The starting design is a nanobody that sits with all three CDR loops against a largely acidic face of GcvH, a glycine cleavage system protein from a Planctomycetota bacterium. The structures and changes in binding described here are all predicted, and none is measured.

Target sequence: MAETRYTEKHEWARLEDDGLVTCGITQHAVDELNDLTFLDYRVAAGDTVEQGQVFGEIDSVKATSELFAPVSGTVEEINERFTSEDELPAINASPQGEGWMIKIKPSDASQHGALLDEAAYEAHCG

Starting design: QVQLVESGGGLVQVGGSLRLSCVVSGSIPRRYVMGWYRQAPGKRREMVADITRRGRAYYAGSVKGRFTISRDNAKKTSYLQMNNVKPEDTGVYYCRLIQRKAYWGQGTQVTVSS

Computed backbone of the complex, before any changes:
């Protein structure tokens, strides 16, 4: 039973049926950034991350933004597609689908459920 | 194939300074994050600092204010300036490069003596 929750920093976090948390940036974040140009990961598979830790930076034609880990855990996978600049438009086109950035094996099961649900996130965005 | 070569390790007195360098060579990706990790005897390898292509630096809490990471993209080199070193800083320091995968150097020993 997949459930998507959100951070105040505009990351989405989907708890997958296998227990992994898939993460990326929201449509709101993509709209604010516009055309994405580069993504630099600070983590690789096997690394440990803490909730709120910056796992990467993303560049657009407008700005550079930090990408924050929604939950603590072990990085299971990064989306290697986005280490190529030619692939970044897929994030613009489908940020919560093909635009996923990182998968985390959570170390604290309570963290995901404490994130914003869709209604709270929409209220946060205004 | 990416190769990372660390240098600058050695013996340093408590409170002293040491500067480590890491040169990246081989089939280098256009973009990458450079970093430094360390491993003390009997402990897990831990992050010390890393720096993104645009120059934003991140530090472990234990080294903030004492260590400074920098990079020279033209020379494909990362530097770790270690100031006010403590006995806890003793260990093997590894250069790390992240792009698609993590690449590691062979390590350079830093020994802090009183």
């Amino acid at each position: 039973m997949a459930e998507t929750r959100y951070t105040e920093k505009h990351e989405w976090a989907r708890l997958e049926d296998d227990g992994l948390v898939t993460c990326g940036i929201t449509q709101h974040a993509v709209d604010e950034l516009n055309d994405l140009t580069f993504l630099d990961y600070r983590v690789a598979a096997g690394d440990t991350v803490e909730q709120g830790q910056v796992f990467g930076e993303i560049d657009s034609v407008k700005a550079t933004s930090e990408l924050f880990a929604p939950v603590s855990g072990t990085v299971e996978e990064i989306n290697e597609r986005f280490t190529s600049e030619d692939e970044l438009p897929a994030i613009n086109a489908s940020p919560q689908g093909e635009g996923w950035m990182i998968k985390i094996k959570p170390s604290d099961a309570s963290q995901h459920g404490a994130l914003l649900d869709e209604a709270a996130y929409e209220a946060h965005c205004g | 194939q990416v190769q990372l070569v660390e240098s600058g390790g050695g013996l340093v007195q408590v409170g002293g300074s040491l500067r480590l360098s890491c040169v990246v060579s081989g089939s280098i990706p256009r973009r990458y994050v450079m970093g430094w990790y360390r491993q003390a005897p009997g402990k897990r390898r831990e992050m010390v600092a890393d720096i993104t292509r645009r120059g934003r630096a991140y530090y472990a809490g234990s080294v903030k204010g004492r260590f400074t990471i920098s990079r020279d993209n033209a020379k494909k080199t990362s530097y770790l300036q270690m100031n006010n070193v403590k006995p806890e800083d003793t260990g093997v320091y590894y250069c790390r490069l992240i792009q698609r995968k993590a690449y590691w150097g062979q390590g350079t020993q830093v020994t802090v003596s009183s």

Residues are numbered sequentially along each chain, not by an antibody scheme. In the binder's CDR1, Arg30 and Arg31 form salt bridges with target Glu85 and Asp40. In CDR2, Arg53 and Arg54 pair with target Asp59, Arg56 and Tyr58 engage target Glu57 and Glu66, and Asp50, Thr52 and Tyr58 gather around target Arg42. In CDR3, Arg96 pairs with target Asp47, Ile98 lies against target Arg42 and Val43, and Gln99 and Arg100 reach target Thr83. Each candidate is made by swapping binder residues in the template, the best design so far.

The first candidate combines Tyr58 to Met with Arg96 to Lys, and its predicted affinity is lower. Lysine keeps the salt bridge to target Asp47. Methionine still rests on target Arg42 and Val54 but cannot replace tyrosine's hydrogen bonds to Glu57 and Glu66, and binder Thr52 also loses its hold on target Glu57. The missing hydroxyl is a plausible cause, though the two swaps are not separated.

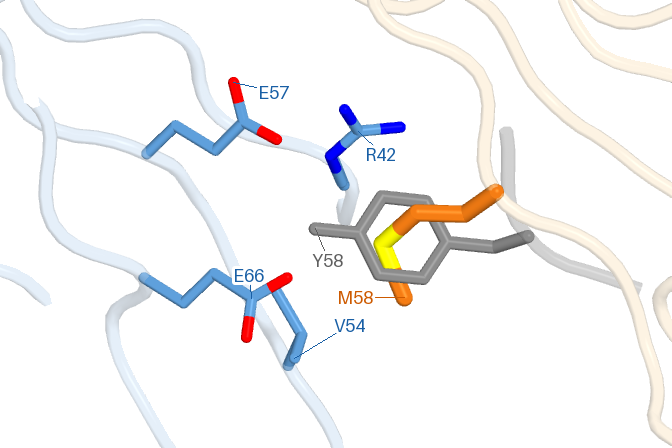
Tyr58 to Met, with the old side chain in gray, the new one in orange, and target Arg42, Val54, Glu57 and Glu66 in blue. The close-ups each come from a single predicted structure, whose polar contacts are dashed; the text follows the consensus of the predictions, so the two can differ.

With Arg56 to Tyr and Tyr58 to Glu, predicted affinity is far lower. The binder cannot be placed reliably, so its new contacts are unknown. The swaps remove a positive partner of target Glu57 and Glu66 and put a negative charge beside them, which probably turns attraction into repulsion.

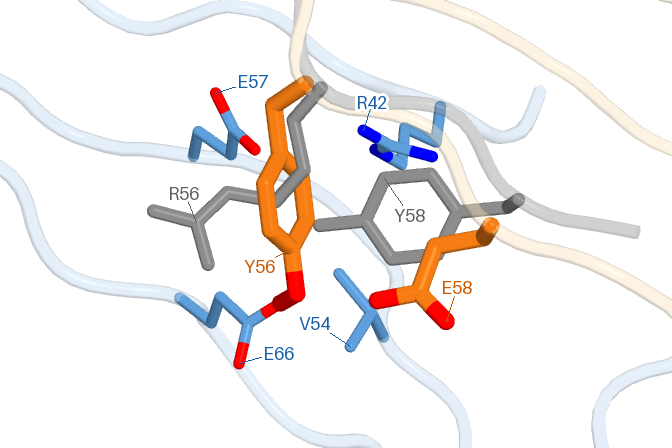
Arg56 to Tyr and Tyr58 to Glu, with target Arg42, Val54, Glu57 and Glu66.

Pairing Arg54 to Met with Ile98 to Pro lowers predicted affinity. Methionine only brushes the surface, where arginine had a salt bridge to target Asp59 and a hydrogen bond to Thr64. Proline keeps isoleucine's contacts with target Arg42 and Val43, but neighbouring binder Gln99 loses its hydrogen bond to the target backbone. Proline's rigid ring may disturb CDR3, although either swap could be responsible.

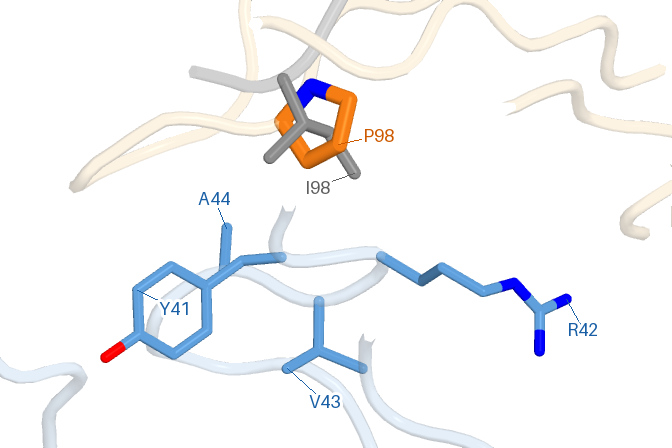
Ile98 to Pro, with target Tyr41, Arg42, Val43 and Ala44.

Thr52 to His, alone, gives a much lower predicted affinity. Threonine fits against target Arg42 and Glu57 and hydrogen bonds to the glutamate, whereas the histidine candidate has no dependable modelled pose. The ring is likely too large for that space.

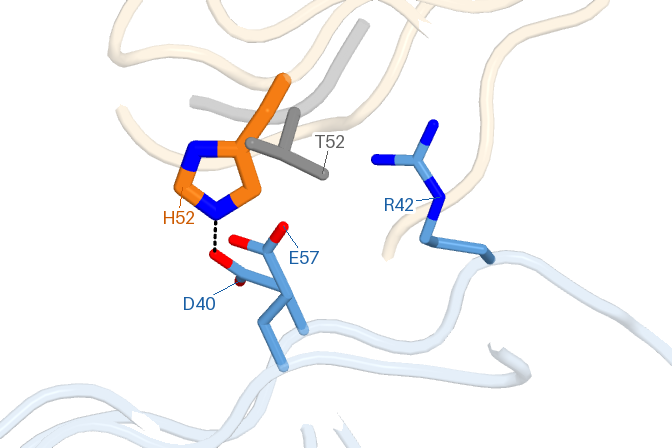
Thr52 to His, with target Asp40, Arg42 and Glu57.

When the swap is Asp50 to Leu, predicted affinity falls sharply and the binder's placement becomes uncertain. Leucine is close to aspartate in shape but uncharged, which suggests that the salt bridge to target Arg42 matters here.

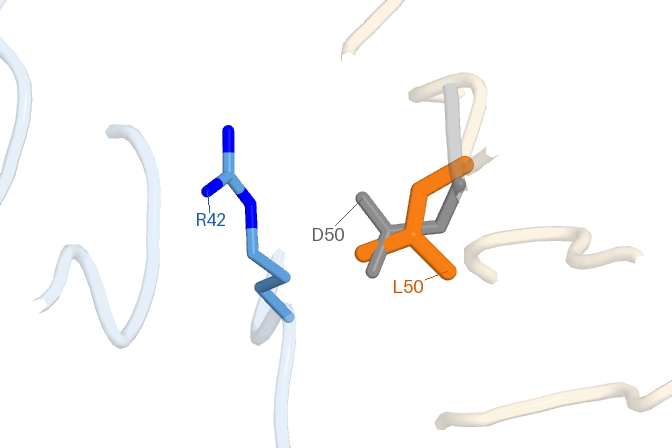
Asp50 to Leu, with target Arg42.

Arg96 to Tyr also leaves predicted affinity far lower, with no trustworthy complex to inspect. Arginine pairs with target Asp47, and a stiff, neutral ring presumably cannot stand in for a flexible chain with a positive tip.

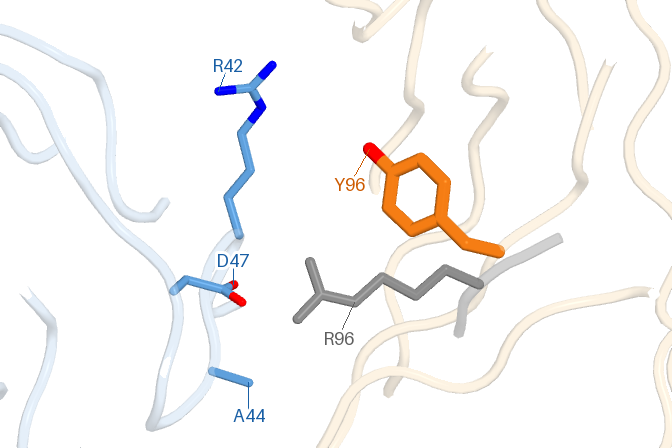
Arg96 to Tyr, with target Arg42, Ala44 and Asp47.

With Gln99 to His, predicted affinity is higher. Glutamine's hydrogen bond to the backbone of target Thr83 gives way to histidine packing against that residue, and binder Arg100 now leans on it too. A snugger fit at this helix seems to outweigh the lost bond. This candidate becomes the template.

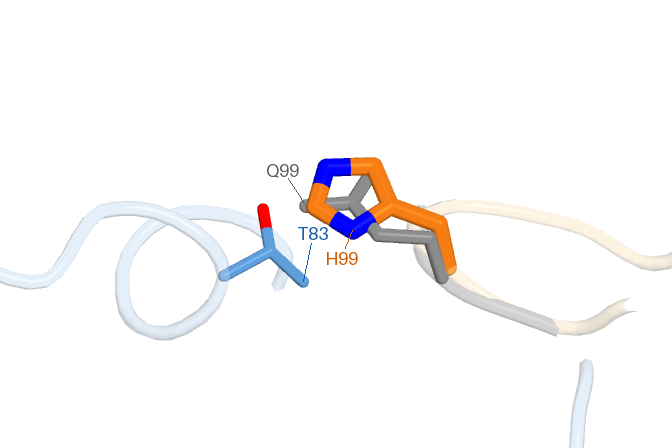
Gln99 to His, with target Thr83.

Arg31 to Tyr brings predicted affinity below that of the new template. There, arginine lies on target Phe38, pairs with Asp40 and hydrogen bonds to the backbone of Leu39 and Thr83. Tyrosine keeps the Phe38 contact but trades the rest for packing and a hydrogen bond with target Glu85. That looks a poor exchange for a charged group able to serve several partners at once.

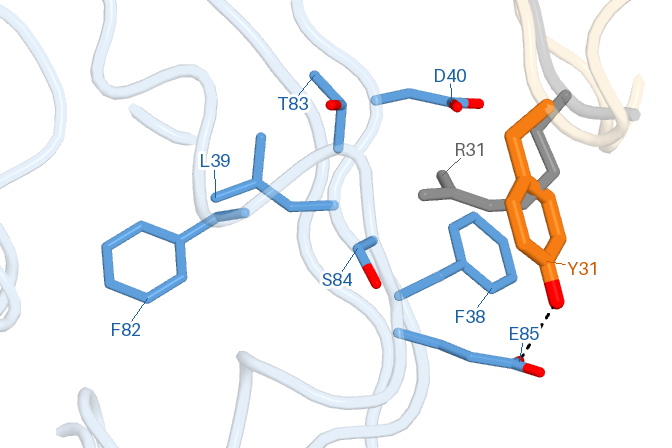
Arg31 to Tyr, with target residues including Phe38, Leu39, Asp40, Thr83 and Glu85.

For Arg56 to Trp, predicted affinity is much lower, and no convincing binding arrangement emerges. Tryptophan offers a broad surface but cannot make arginine's salt bridges to target Glu57 and Glu66. This acidic patch appears to need charge more than aromatic bulk.

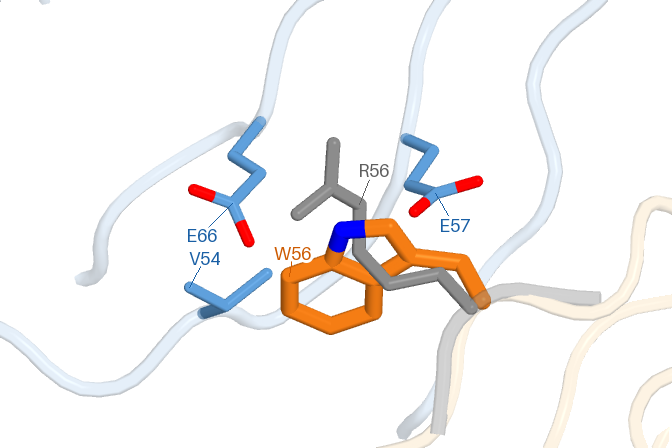
Arg56 to Trp, laid onto the earlier design's pose, with target Val54, Glu57 and Glu66.

Ile28 to Val leaves predicted affinity about the same. Neither side chain makes a lasting contact with the target, so trimming one carbon from this CDR1 residue probably goes unfelt at the interface. The template keeps isoleucine.

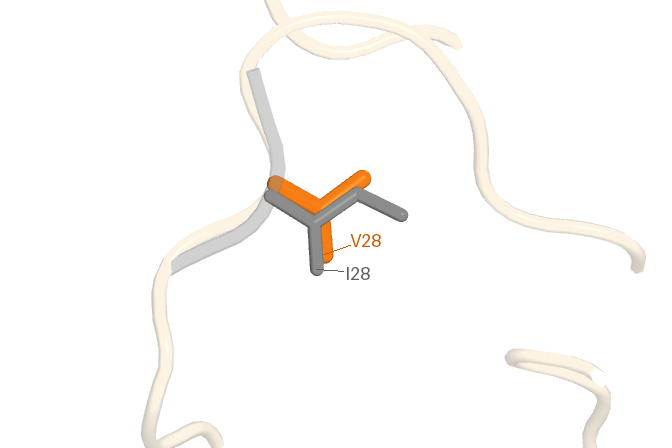
Ile28 to Val, with no target residue close enough to be drawn.

The candidate carrying Val33 to Thr and Ile98 to Leu is essentially unchanged in predicted affinity. Valine, in CDR1, only grazes target Asp40 and Tyr41, while threonine adds a hydrogen bond to the Tyr41 backbone. Leucine covers target Arg42 and Val43 as isoleucine does. A hydroxyl must shed water to bond at an interface, which may cancel the gain. Neither swap is kept.

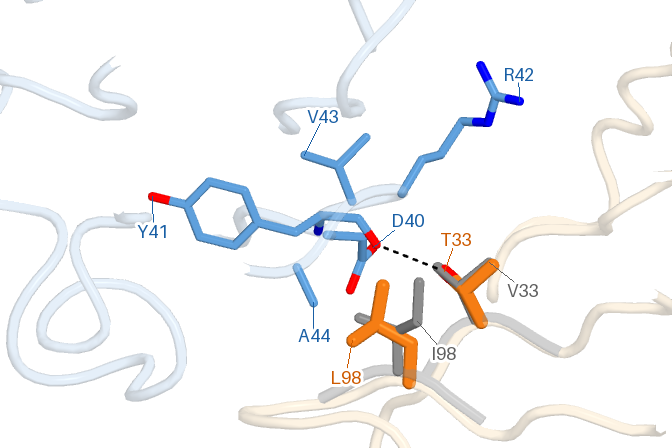
Val33 to Thr and Ile98 to Leu, with target Asp40 through Ala44.

Asp50 to Glu together with Arg53 to Ala makes predicted affinity far lower. Alanine gives up packing on target Phe38 and salt bridges to Asp40 and Asp59, and instead makes a backbone hydrogen bond to Asp40. Glutamate still pairs with target Arg42, but binder Tyr58 loses its contact with target Val54 and its hydrogen bond to Glu66. The longer acid may push this cluster out of register, though its effect is not isolated.

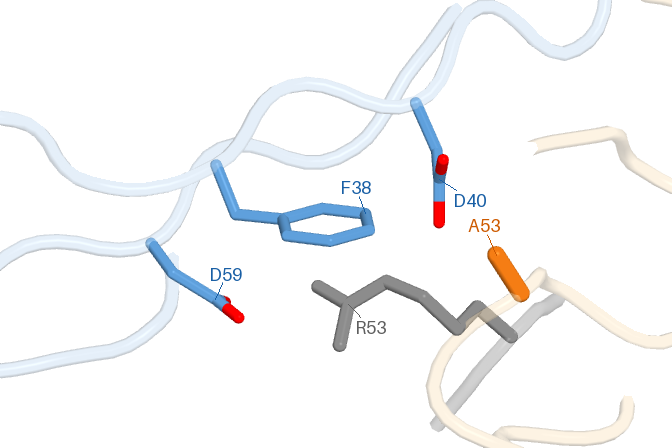
Arg53 to Ala, with target Phe38, Asp40 and Asp59.

After Thr52 to Glu and Arg53 to Tyr, predicted affinity drops steeply, and the pose is too uncertain to read. Tyrosine cannot keep arginine's salt bridges, and glutamate brings bulk and negative charge to a spot beside target Glu57. Given the earlier histidine result, the swap at position 52 could be enough to explain the drop.

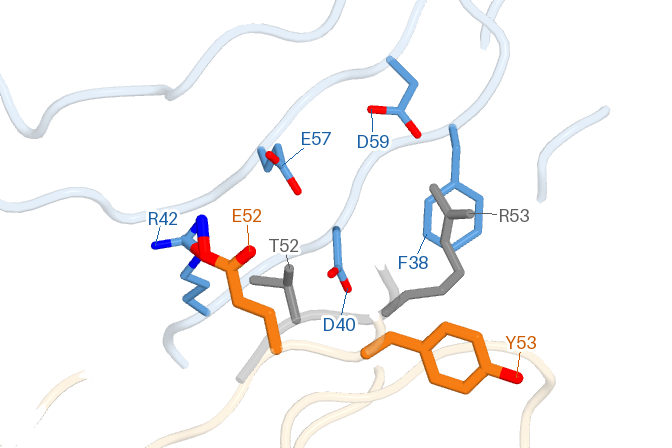
Thr52 to Glu and Arg53 to Tyr, with target Phe38, Asp40, Arg42, Glu57 and Asp59.

Combining Ile98 to Pro with His99 to Gln yields lower predicted affinity. Proline again meets target Arg42 and Val43, but the restored glutamine only skims target Thr83, and binder Arg31 and Arg53 each lose a salt bridge. Undoing the histidine swap probably accounts for some of the decline, and proline's share is unclear.

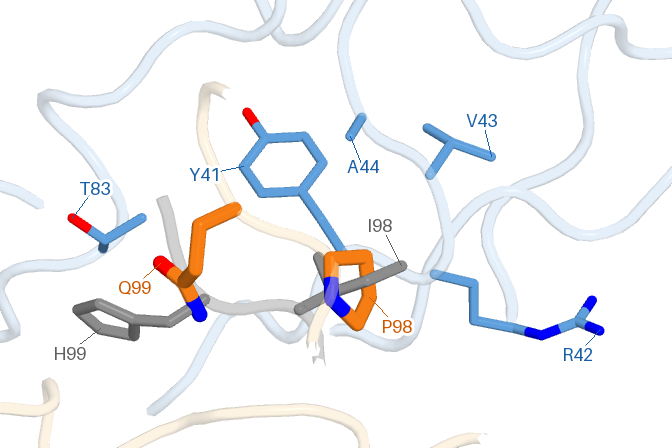
Ile98 to Pro and His99 to Gln, with target Tyr41 through Ala44 and Thr83.

With Arg54 to Lys and Arg96 to Asn, predicted affinity is far lower and the binder has no well-defined placement. Lysine preserves the charge that faced target Asp59, while asparagine is short, neutral and unable to form a salt bridge with target Asp47. Position 96 is the likelier cause, since removing its charge with tyrosine was also costly.

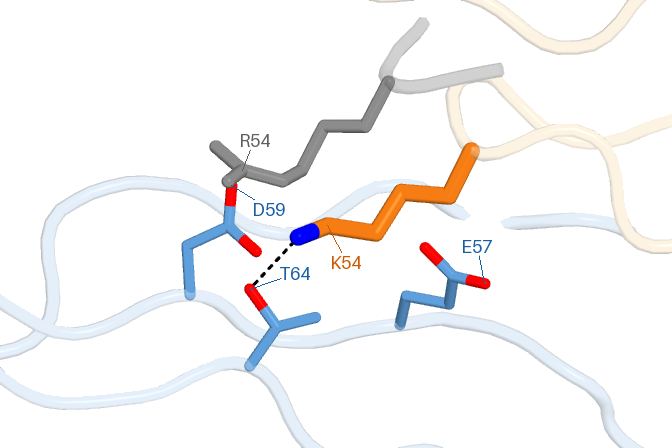
Arg54 to Lys, with target Glu57, Asp59 and Thr64.

Arg53 to Leu together with Arg54 to Gly raises predicted affinity. Between them the arginines engaged target Phe38, Asp40, Asp59 and Thr64, yet neither replacement holds a steady contact. Binder Arg31 gains packing on target Asp40, while binder Thr52 and Arg56 lose some contact with target Glu57. These contacts do not explain the improvement. Perhaps exposed salt bridges contribute little here and glycine eases the CDR2 turn. Both swaps join His99 in the template.

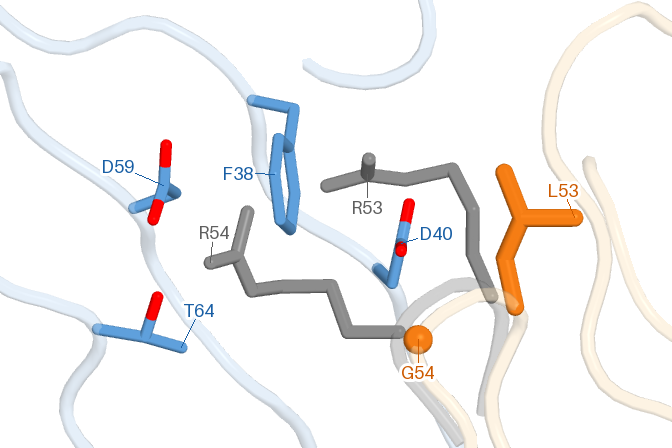
Arg53 to Leu and Arg54 to Gly, with target Phe38, Asp40, Asp59 and Thr64.

Against this template, Arg100 to Met has a much lower predicted affinity. Arginine hydrogen bonds to target Thr83 and Ser84, whereas methionine simply lies against Glu80 and Thr83. A long, nonpolar side chain may be a poor match for this polar stretch of the target.

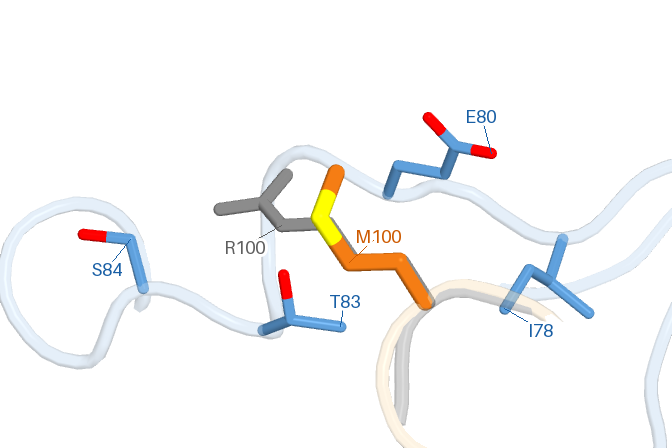
Arg100 to Met, with target Ile78, Glu80, Thr83 and Ser84.

With Ala102 to Ile, predicted affinity is far lower. This CDR3 alanine makes only glancing contact with target Ala44, and the isoleucine candidate cannot be positioned with any certainty. A larger, branched side chain may crowd the target or distort the loop.

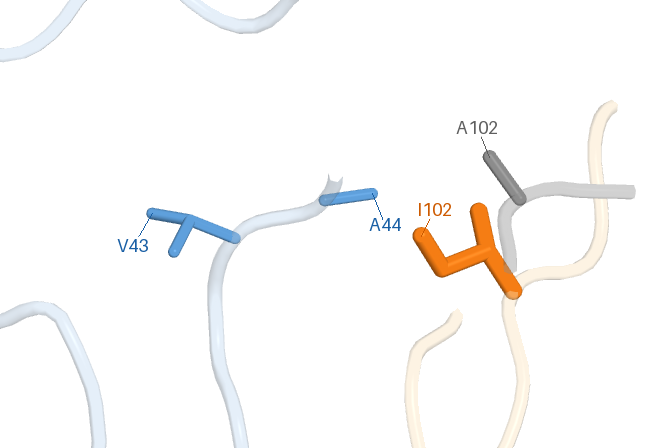
Ala102 to Ile, with target Val43 and Ala44.

When Ile98 to Thr accompanies Arg100 to Ser, predicted affinity is higher. Threonine touches target Arg42 and Val43 more lightly than isoleucine did, and serine rests on target Glu80 without arginine's hydrogen bonds to Thr83 and Ser84. Those bonds thus seem dispensable in this combination, and the contacts offer no clear reason for the gain. Small polar residues may suit this part of CDR3, but neither swap can be credited alone. Both are carried forward.

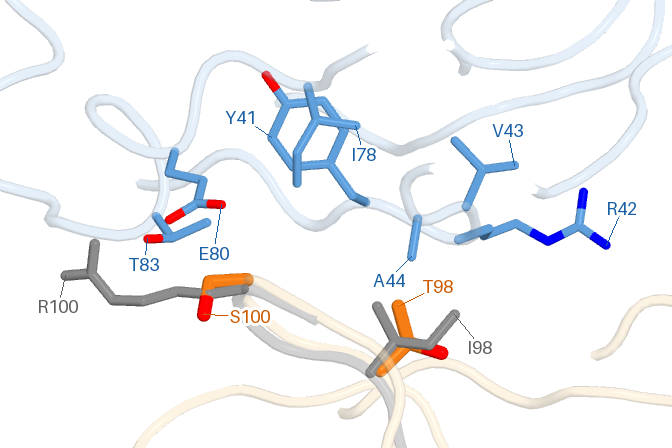
Ile98 to Thr and Arg100 to Ser, with target Tyr41 through Ala44, Ile78, Glu80 and Thr83.

This last candidate is the best design overall. It carries Arg53 to Leu, Arg54 to Gly, Ile98 to Thr, Gln99 to His and Arg100 to Ser. Its predicted affinity is far higher than the starting design's, and its interface is modelled with confidence.

Final design: QVQLVESGGGLVQVGGSLRLSCVVSGSIPRRYVMGWYRQAPGKRREMVADITLGGRAYYAGSVKGRFTISRDNAKKTSYLQMNNVKPEDTGVYYCRLTHSKAYWGQGTQVTVSS

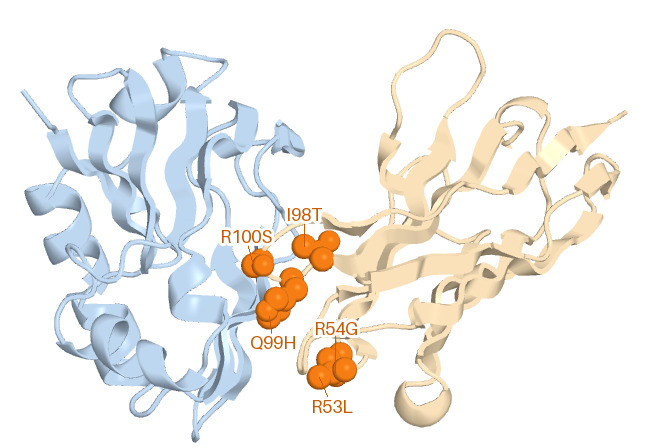
The whole final complex, with the target in pale blue, the binder in pale orange, and the side chains that differ from the start as orange spheres.

Against this target, the predictions favor a binder built on a few well-placed charges: Asp50 facing target Arg42, and arginines at 31, 56 and 96 facing target Asp40, Glu57 and Asp47. Around these they favor a compact threonine at binder position 52, a tyrosine at 58 whose hydroxyl reaches target Glu57 and Glu66, and a histidine at 99 resting on target Thr83. Not every acid on the target appears to need a partner, since leucine and glycine together outdo the binder's arginines at 53 and 54. In CDR3, the small polar pair of threonine at 98 and serine at 100 is preferred. The predictions argue against neutral replacements for the four key charges, larger side chains at 52 or 102, and methionine at 100. They also count against glutamate at 50 or 58 and proline at 98, though less firmly, because those appear only alongside other swaps.